Mutating a minibinder against a Brachybacterium nucleotidyltransferase family protein

The target is a nucleotidyltransferase family protein from Brachybacterium, possibly just one domain of it. The site is a largely hydrophobic helical surface beside a strand and loops bearing acidic residues.

Target sequence: MDAEVVTHQPTVTLQDVRAAAPRIRSVVKKHRGTGRVLVFGSVARGTTSRASDVDLLVEFESAASYFDLIAAQLELSDELGVPVDVMSLGARGRAADHARAQAVALT

Starting 66-residue binder: PERMLRNFLAYMREQLEKRRVSPERSREALRELEREYYRLKAQARSDRELFDLMVDAFYRVLARAQ

Co-folded model of the target and the binder:
Amino acid sequence: MDAEVVTHQPTVTLQDVRAAAPRIRSVVKKHRGTGRVLVFGSVARGTTSRASDVDLLVEFESAASYFDLIAAQLELSDELGVPVDVMSLGARGRAADHARAQAVALT
Amino acid sequence: PERMLRNFLAYMREQLEKRRVSPERSREALRELEREYYRLKAQARSDRELFDLMVDAFYRVLARAQ
């Protein structure tokens, strides 16, 4: 069995994101997040490519504003070195419903 | 970059809707905020500075739209 598949074309995996869970939660809590985070999108499905974003559902405290979401997204992208999209776990609408239905826990 | 602009525009749209700003004035405010983004992006020395400047721009645009 070949344990090495594609080491020279980095692709962000769910395992990579989960290994970063303490850092992710720390940033999220800094920006009025509760600490509850889910992963969705291509990373959660295992269909990522080199250019794929990391998509996170984040639960925010009631006192949070959309500015907290934007700041968290910016800092997470810097911390992880890849593009990160943040969606509020409590968001309304079909896109949010779809994201929650496919999401998996960060840990 | 583009993600920051997208999120600021989404938030502005939400705030304009809550304040019942007309569709015409809302479109103008969103265009103004987008113009501010590109102007400030050319000026800012970092994404953090751009974010801080955009928060200020957001409130100026919102106040003017009301």

The binder's first and third helices meet the target's Tyr66, Phe67, Ile70 and Leu74, with polar contacts to target Asp53, Gln73 and Asp85. All structures and binding effects here are computed, not measured. Each step mutates the current lead and is compared with it.

We begin with leucine in place of Ala10 and isoleucine in place of Val55. The modelled interface improves. On the first helix, Leu10 rests against target Tyr66, which alanine hardly reached; on the third, Ile55 keeps valine's contact with target Phe67. Extra hydrophobic surface plausibly suits both rings. This becomes the current lead.

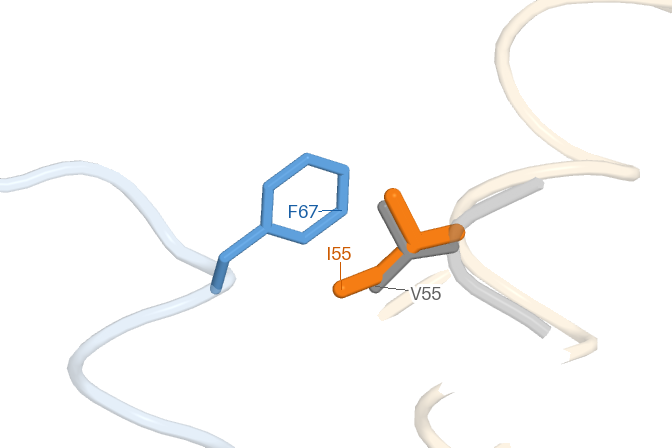
Isoleucine in place of Val55 beside target Phe67, with the old side chain gray, the new orange and target residues blue. Each close-up shows one of several predicted models, with close polar atoms joined by dashes; the description keeps to bonds found in a majority of the models.

With threonine in place of Arg6 and glutamate in place of Asp47, predicted binding is reduced. Glu47, on the third helix, still touches target Leu74, but short, neutral Thr6 loses the first helix's salt bridge to target Asp85, the likelier cost. Neither mutation is kept.

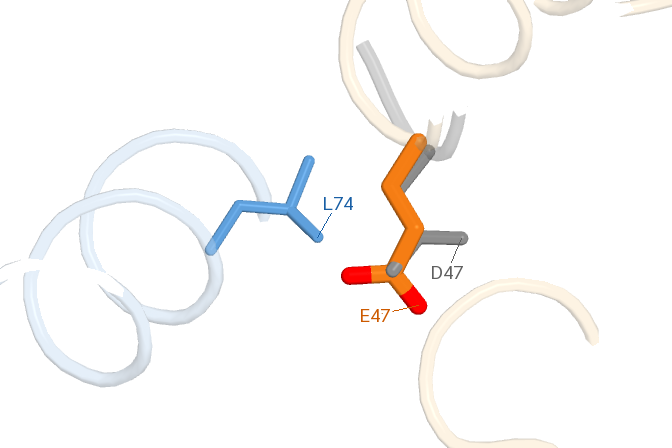
Glutamate in place of Asp47 beside target Leu74.

Leucine in place of Met4, with isoleucine in place of Tyr11, is predicted to weaken binding greatly. These first-helix residues had covered target Leu74 and target Ser65, Tyr66 and Phe67, respectively. The variant cannot be placed reliably, so its contacts offer no explanation, and the current lead stands.

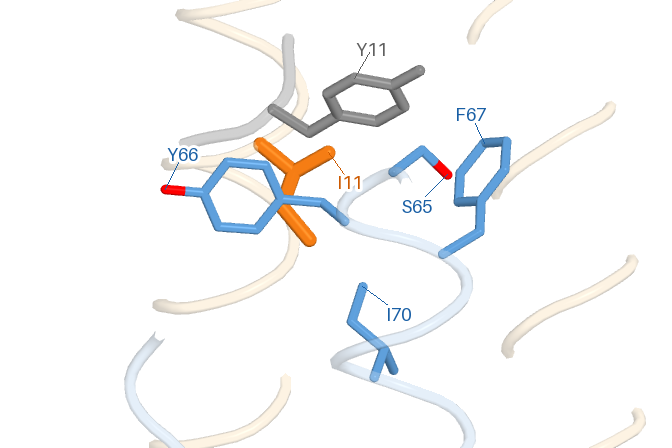
Isoleucine in place of Tyr11, overlaid on the earlier pose, with target Ser65, Tyr66, Phe67 and Ile70.

Next come leucine in place of Tyr11 and alanine in place of Glu14. The modelled interface deteriorates sharply. Glu14, a helical turn beyond Tyr11, only grazed target Tyr66. Again the binding arrangement is uncertain, so neither mutation can be singled out, and both are dropped.

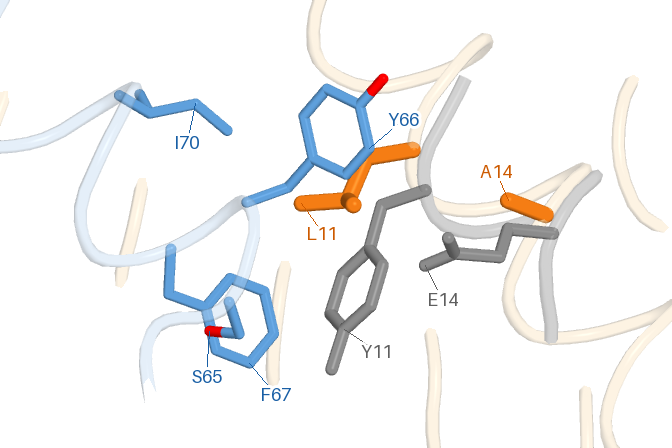
Leucine in place of Tyr11 and alanine in place of Glu14, overlaid on the earlier pose, near target Tyr66 and Phe67.

Glycine in place of Met4, alongside glutamate in place of Asp47, leaves predicted binding greatly reduced. Both original residues touched target Leu74. Glycine removes a hydrophobic side chain and may loosen the helix, though no dependable pose confirms this. The pair is discarded.

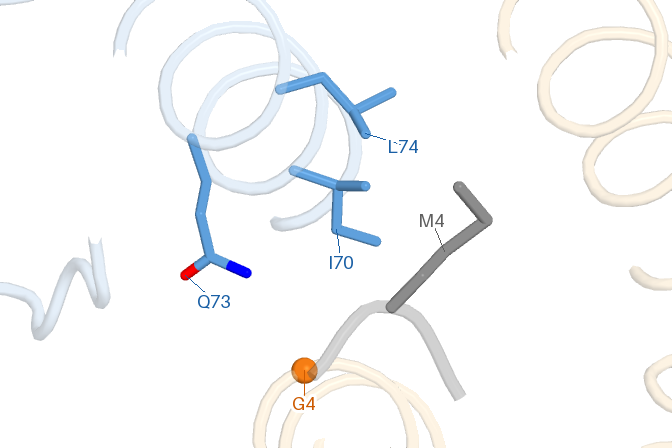
Glycine in place of Met4, overlaid on the earlier pose, with target Ile70, Gln73 and Leu74.

With methionine in place of Arg6 and phenylalanine in place of Tyr11, the modelled interface deteriorates severely. Phe11 keeps tyrosine's partners, while uncharged Met6 gives up the salt bridge to target Asp85. That points toward the arginine, although the missing hydroxyl could matter too. The current lead stays.

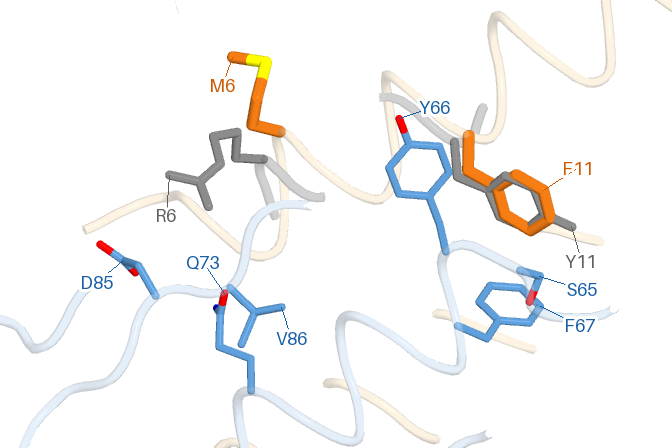
Methionine in place of Arg6 and phenylalanine in place of Tyr11, with target Tyr66, Phe67 and Asp85.

Glycine in place of Tyr11, together with tyrosine in place of Phe58, is predicted to strengthen binding greatly. Gly11 merely brushes target Tyr66, third-helix Tyr58 retains the contact with target Phe67, and binder Asn7 now reaches target Leu69. Removing bulk may let the first helix settle closer, but the added hydroxyl could also contribute. Both enter the current lead.

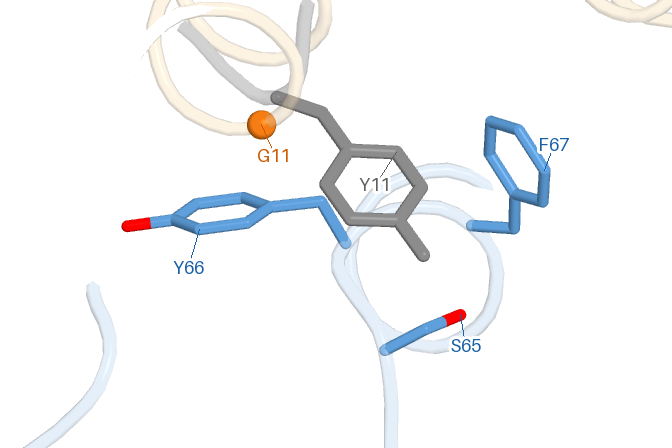
Glycine in place of Tyr11, with target Ser65, Tyr66 and Phe67.

The next step puts glutamine in place of Asn7, leucine in place of Phe51 and alanine in place of Arg64. Predicted binding is much reduced. Gln7 keeps the hydrogen bond to target Gln73 and adds another to the target's Val86 backbone, and new salt bridges appear elsewhere. However, third-helix Leu51 loses target Phe67 while retaining target Ile70, Ala71 and Leu74. Position 64 has no lasting contact either way. The lost aromatic packing may outweigh the polar gains, and nothing is kept.

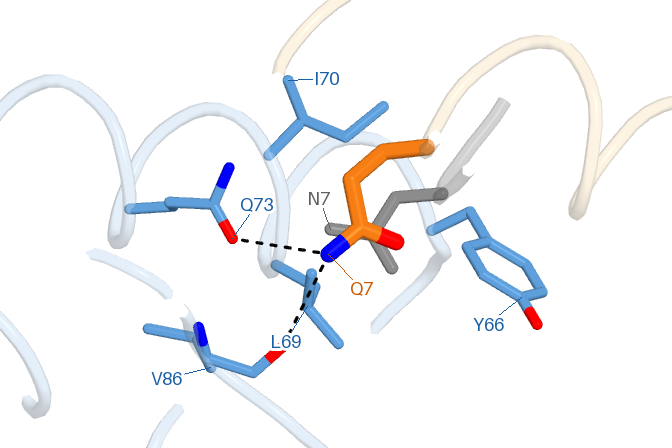
Glutamine in place of Asn7, with target Leu69, Ile70, Gln73 and Val86.

Valine in place of Gln15 and isoleucine in place of Val61 are predicted to weaken binding. These first- and third-helix positions have no persistent target contact before or after, so contacts do not explain it. Both are dropped.

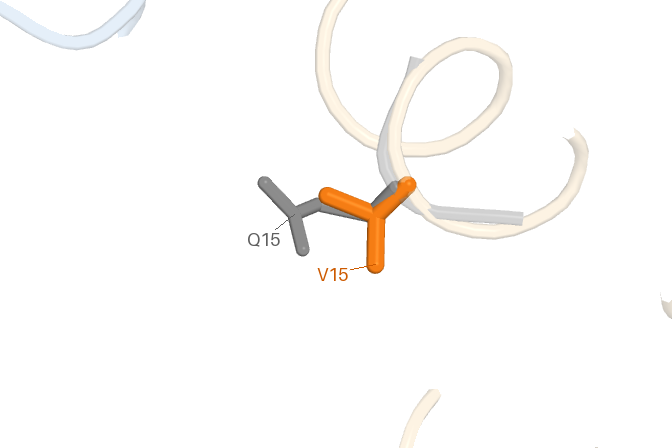
Valine in place of Gln15, with no target residue close enough to draw.

With methionine in place of Pro1, proline in place of Asp56 and asparagine in place of Tyr59, the modelled interface improves. Neither the N-terminal residue nor third-helix position 56 holds a target contact, and Asn59 largely gives up tyrosine's packing on target Phe67. The contacts leave the gain unexplained, but all three join the current lead.

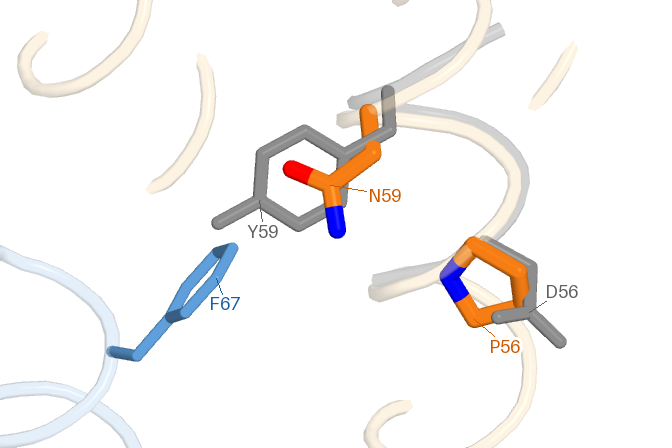
Asparagine in place of Tyr59 and proline in place of Asp56, with target Phe67.

For tyrosine in place of Phe8 and glutamate in place of Asp47, predicted binding is reduced. First-helix Tyr8 still meets target Phe67 and Ile70, Glu47 still meets target Leu74, and binder Met4 gains target Ile70. A hydroxyl may be unwelcome in this greasy spot, but the contacts show no clear cause. Neither carries forward.

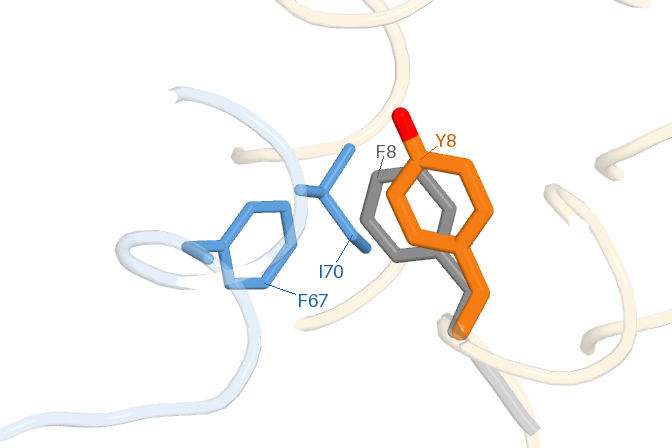
Tyrosine in place of Phe8, with target Phe67 and Ile70.

Isoleucine in place of Leu10, lysine in place of Glu14 and histidine in place of Tyr58 are together predicted to weaken binding. Ile10 stays on target Tyr66, joined by Lys14 and binder Asn7, and His58 stays on target Phe67. Histidine's smaller, more polar ring may pack less well, though nothing isolates it. The current lead holds.

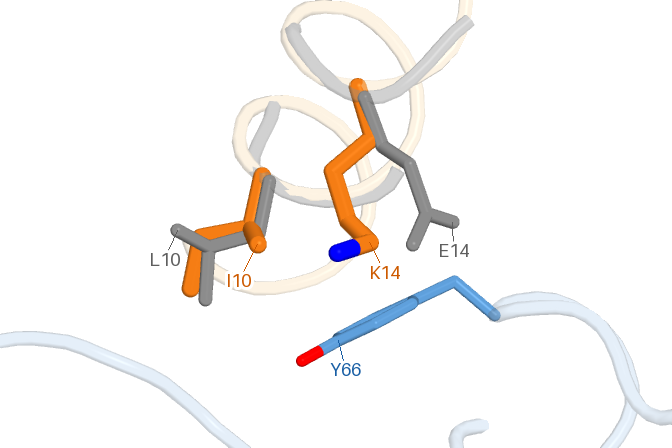
Isoleucine in place of Leu10 and lysine in place of Glu14, beside target Tyr66.

With glutamine in place of Arg3 and isoleucine in place of Arg6, the modelled interface deteriorates sharply. First-helix Gln3 touches target Asp85 but loses the salt bridge to target Asp53, and Ile6 loses the one to target Asp85. These carboxylates probably need positive partners. Both arginines stay.

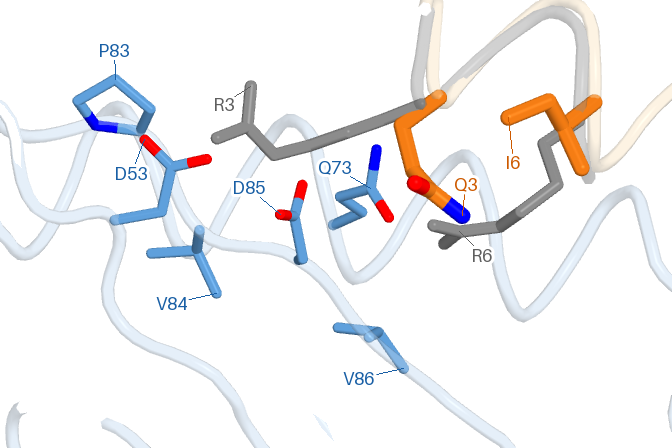
Glutamine in place of Arg3 and isoleucine in place of Arg6, near target Asp53 and Asp85.

Methionine in place of Arg3, with glycine in place of Leu10, is predicted to weaken binding greatly. Met3 lies against target Asp53, Val84 and Asp85 but cannot pair charges, while Gly10 scarcely reaches target Tyr66. Either loss could be responsible, and the variant is set aside.

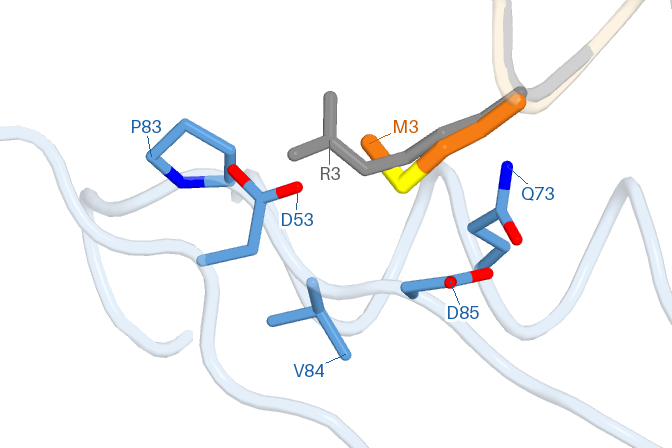
Methionine in place of Arg3, with target Asp53, Val84 and Asp85.

Given glutamine in place of Asn7 and alanine in place of Phe51, predicted binding is greatly reduced. Gln7 again bonds to target Gln73 and the target's Val86 backbone, but Ala51 abandons the hydrophobic patch apart from a glancing touch on target Leu74. The missing ring is the natural suspect, although glutamine accompanies both mutations at 51. Neither is retained.

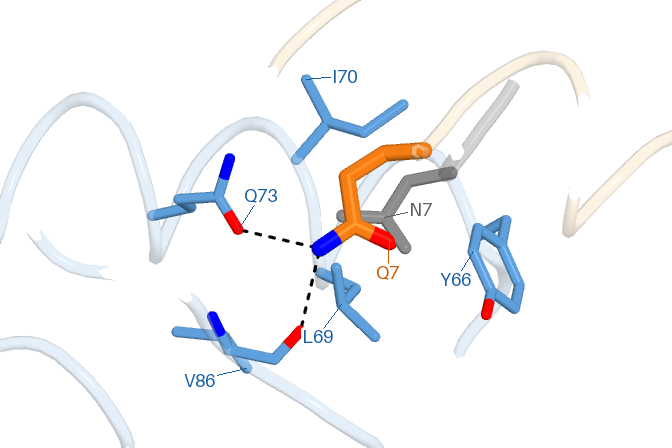
Glutamine in place of Asn7, with target Ile70, Gln73 and Val86.

With methionine in place of Leu10 and alanine in place of Gly11, the modelled interface deteriorates severely. Ala11 now presses on target Tyr66, Met10 loses that ring, and binder Asn7 loses target Leu69. Even a methyl group may push the helix away here, or methionine may simply fit poorly. The current lead remains.

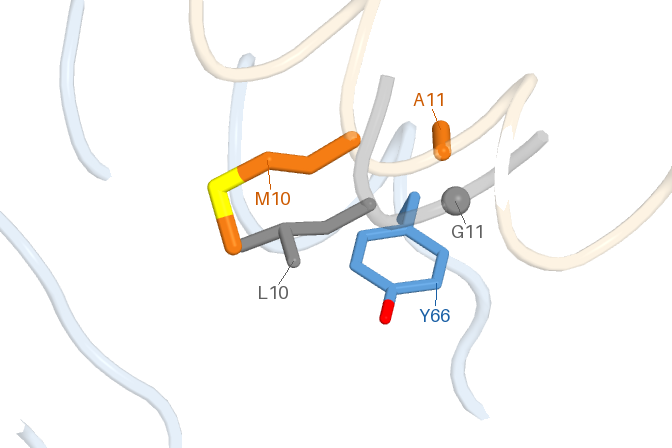
Methionine in place of Leu10 and alanine in place of Gly11, beside target Tyr66.

Leucine in place of Met4 and valine in place of Tyr58 leave predicted binding much reduced. They still touch target Leu74 and Phe67, respectively, and binder Arg3 gains a salt bridge to target Asp85, but binder Leu10 slips off target Tyr66. The shorter side chains may shift the fit. Both are dropped.

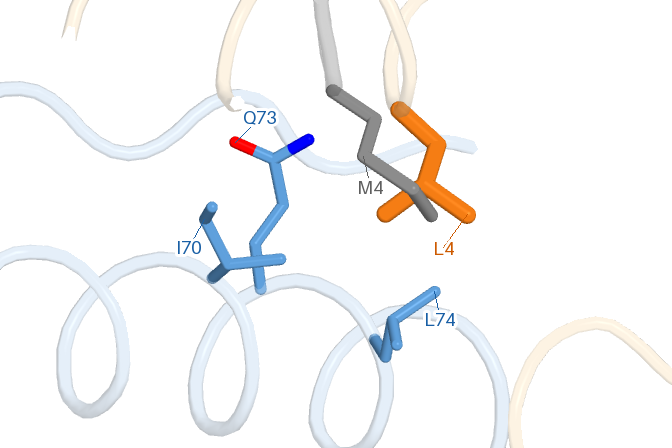
Leucine in place of Met4, with target Ile70, Gln73 and Leu74.

The best design overall carries Met1, Leu10, Gly11, Ile55, Pro56, Tyr58 and Asn59. Its modelled interface is confident and greatly improved over the start.

Final sequence: MERMLRNFLLGMREQLEKRRVSPERSREALRELEREYYRLKAQARSDRELFDLMIPAYNRVLARAQ

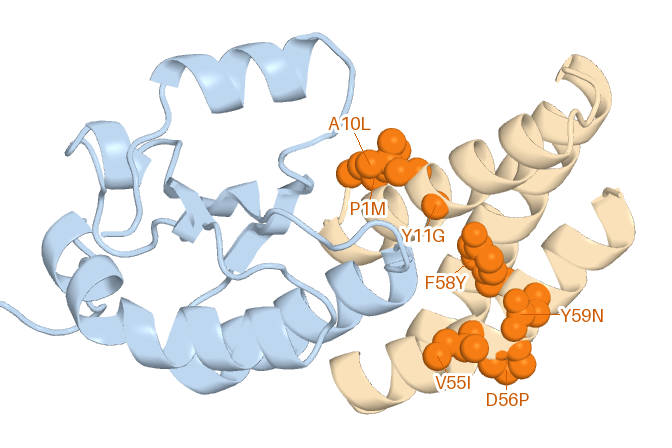
The final complex, with the target pale blue, the binder pale orange and side chains differing from the start as orange spheres.

So what does this target want? Since mutations always come in groups, individual preferences are inferences. The predictions favor hydrophobic cover for target Phe67 and Ile70, centered on binder Phe8 and Phe51, with Ile55 and Tyr58 also against Phe67. They favor binder Leu10 on target Tyr66, glycine at 11 when paired with Tyr58, and Met4 and Asp47 by target Leu74. On the polar side, they favor binder Arg3 and Arg6 opposite target Asp53 and Asp85, and Asn7 bonding to target Gln73. They disfavor neutralizing those arginines, replacing Met4, shrinking the rings at 51 and 58, or counting on added polar contacts to make up for lost packing.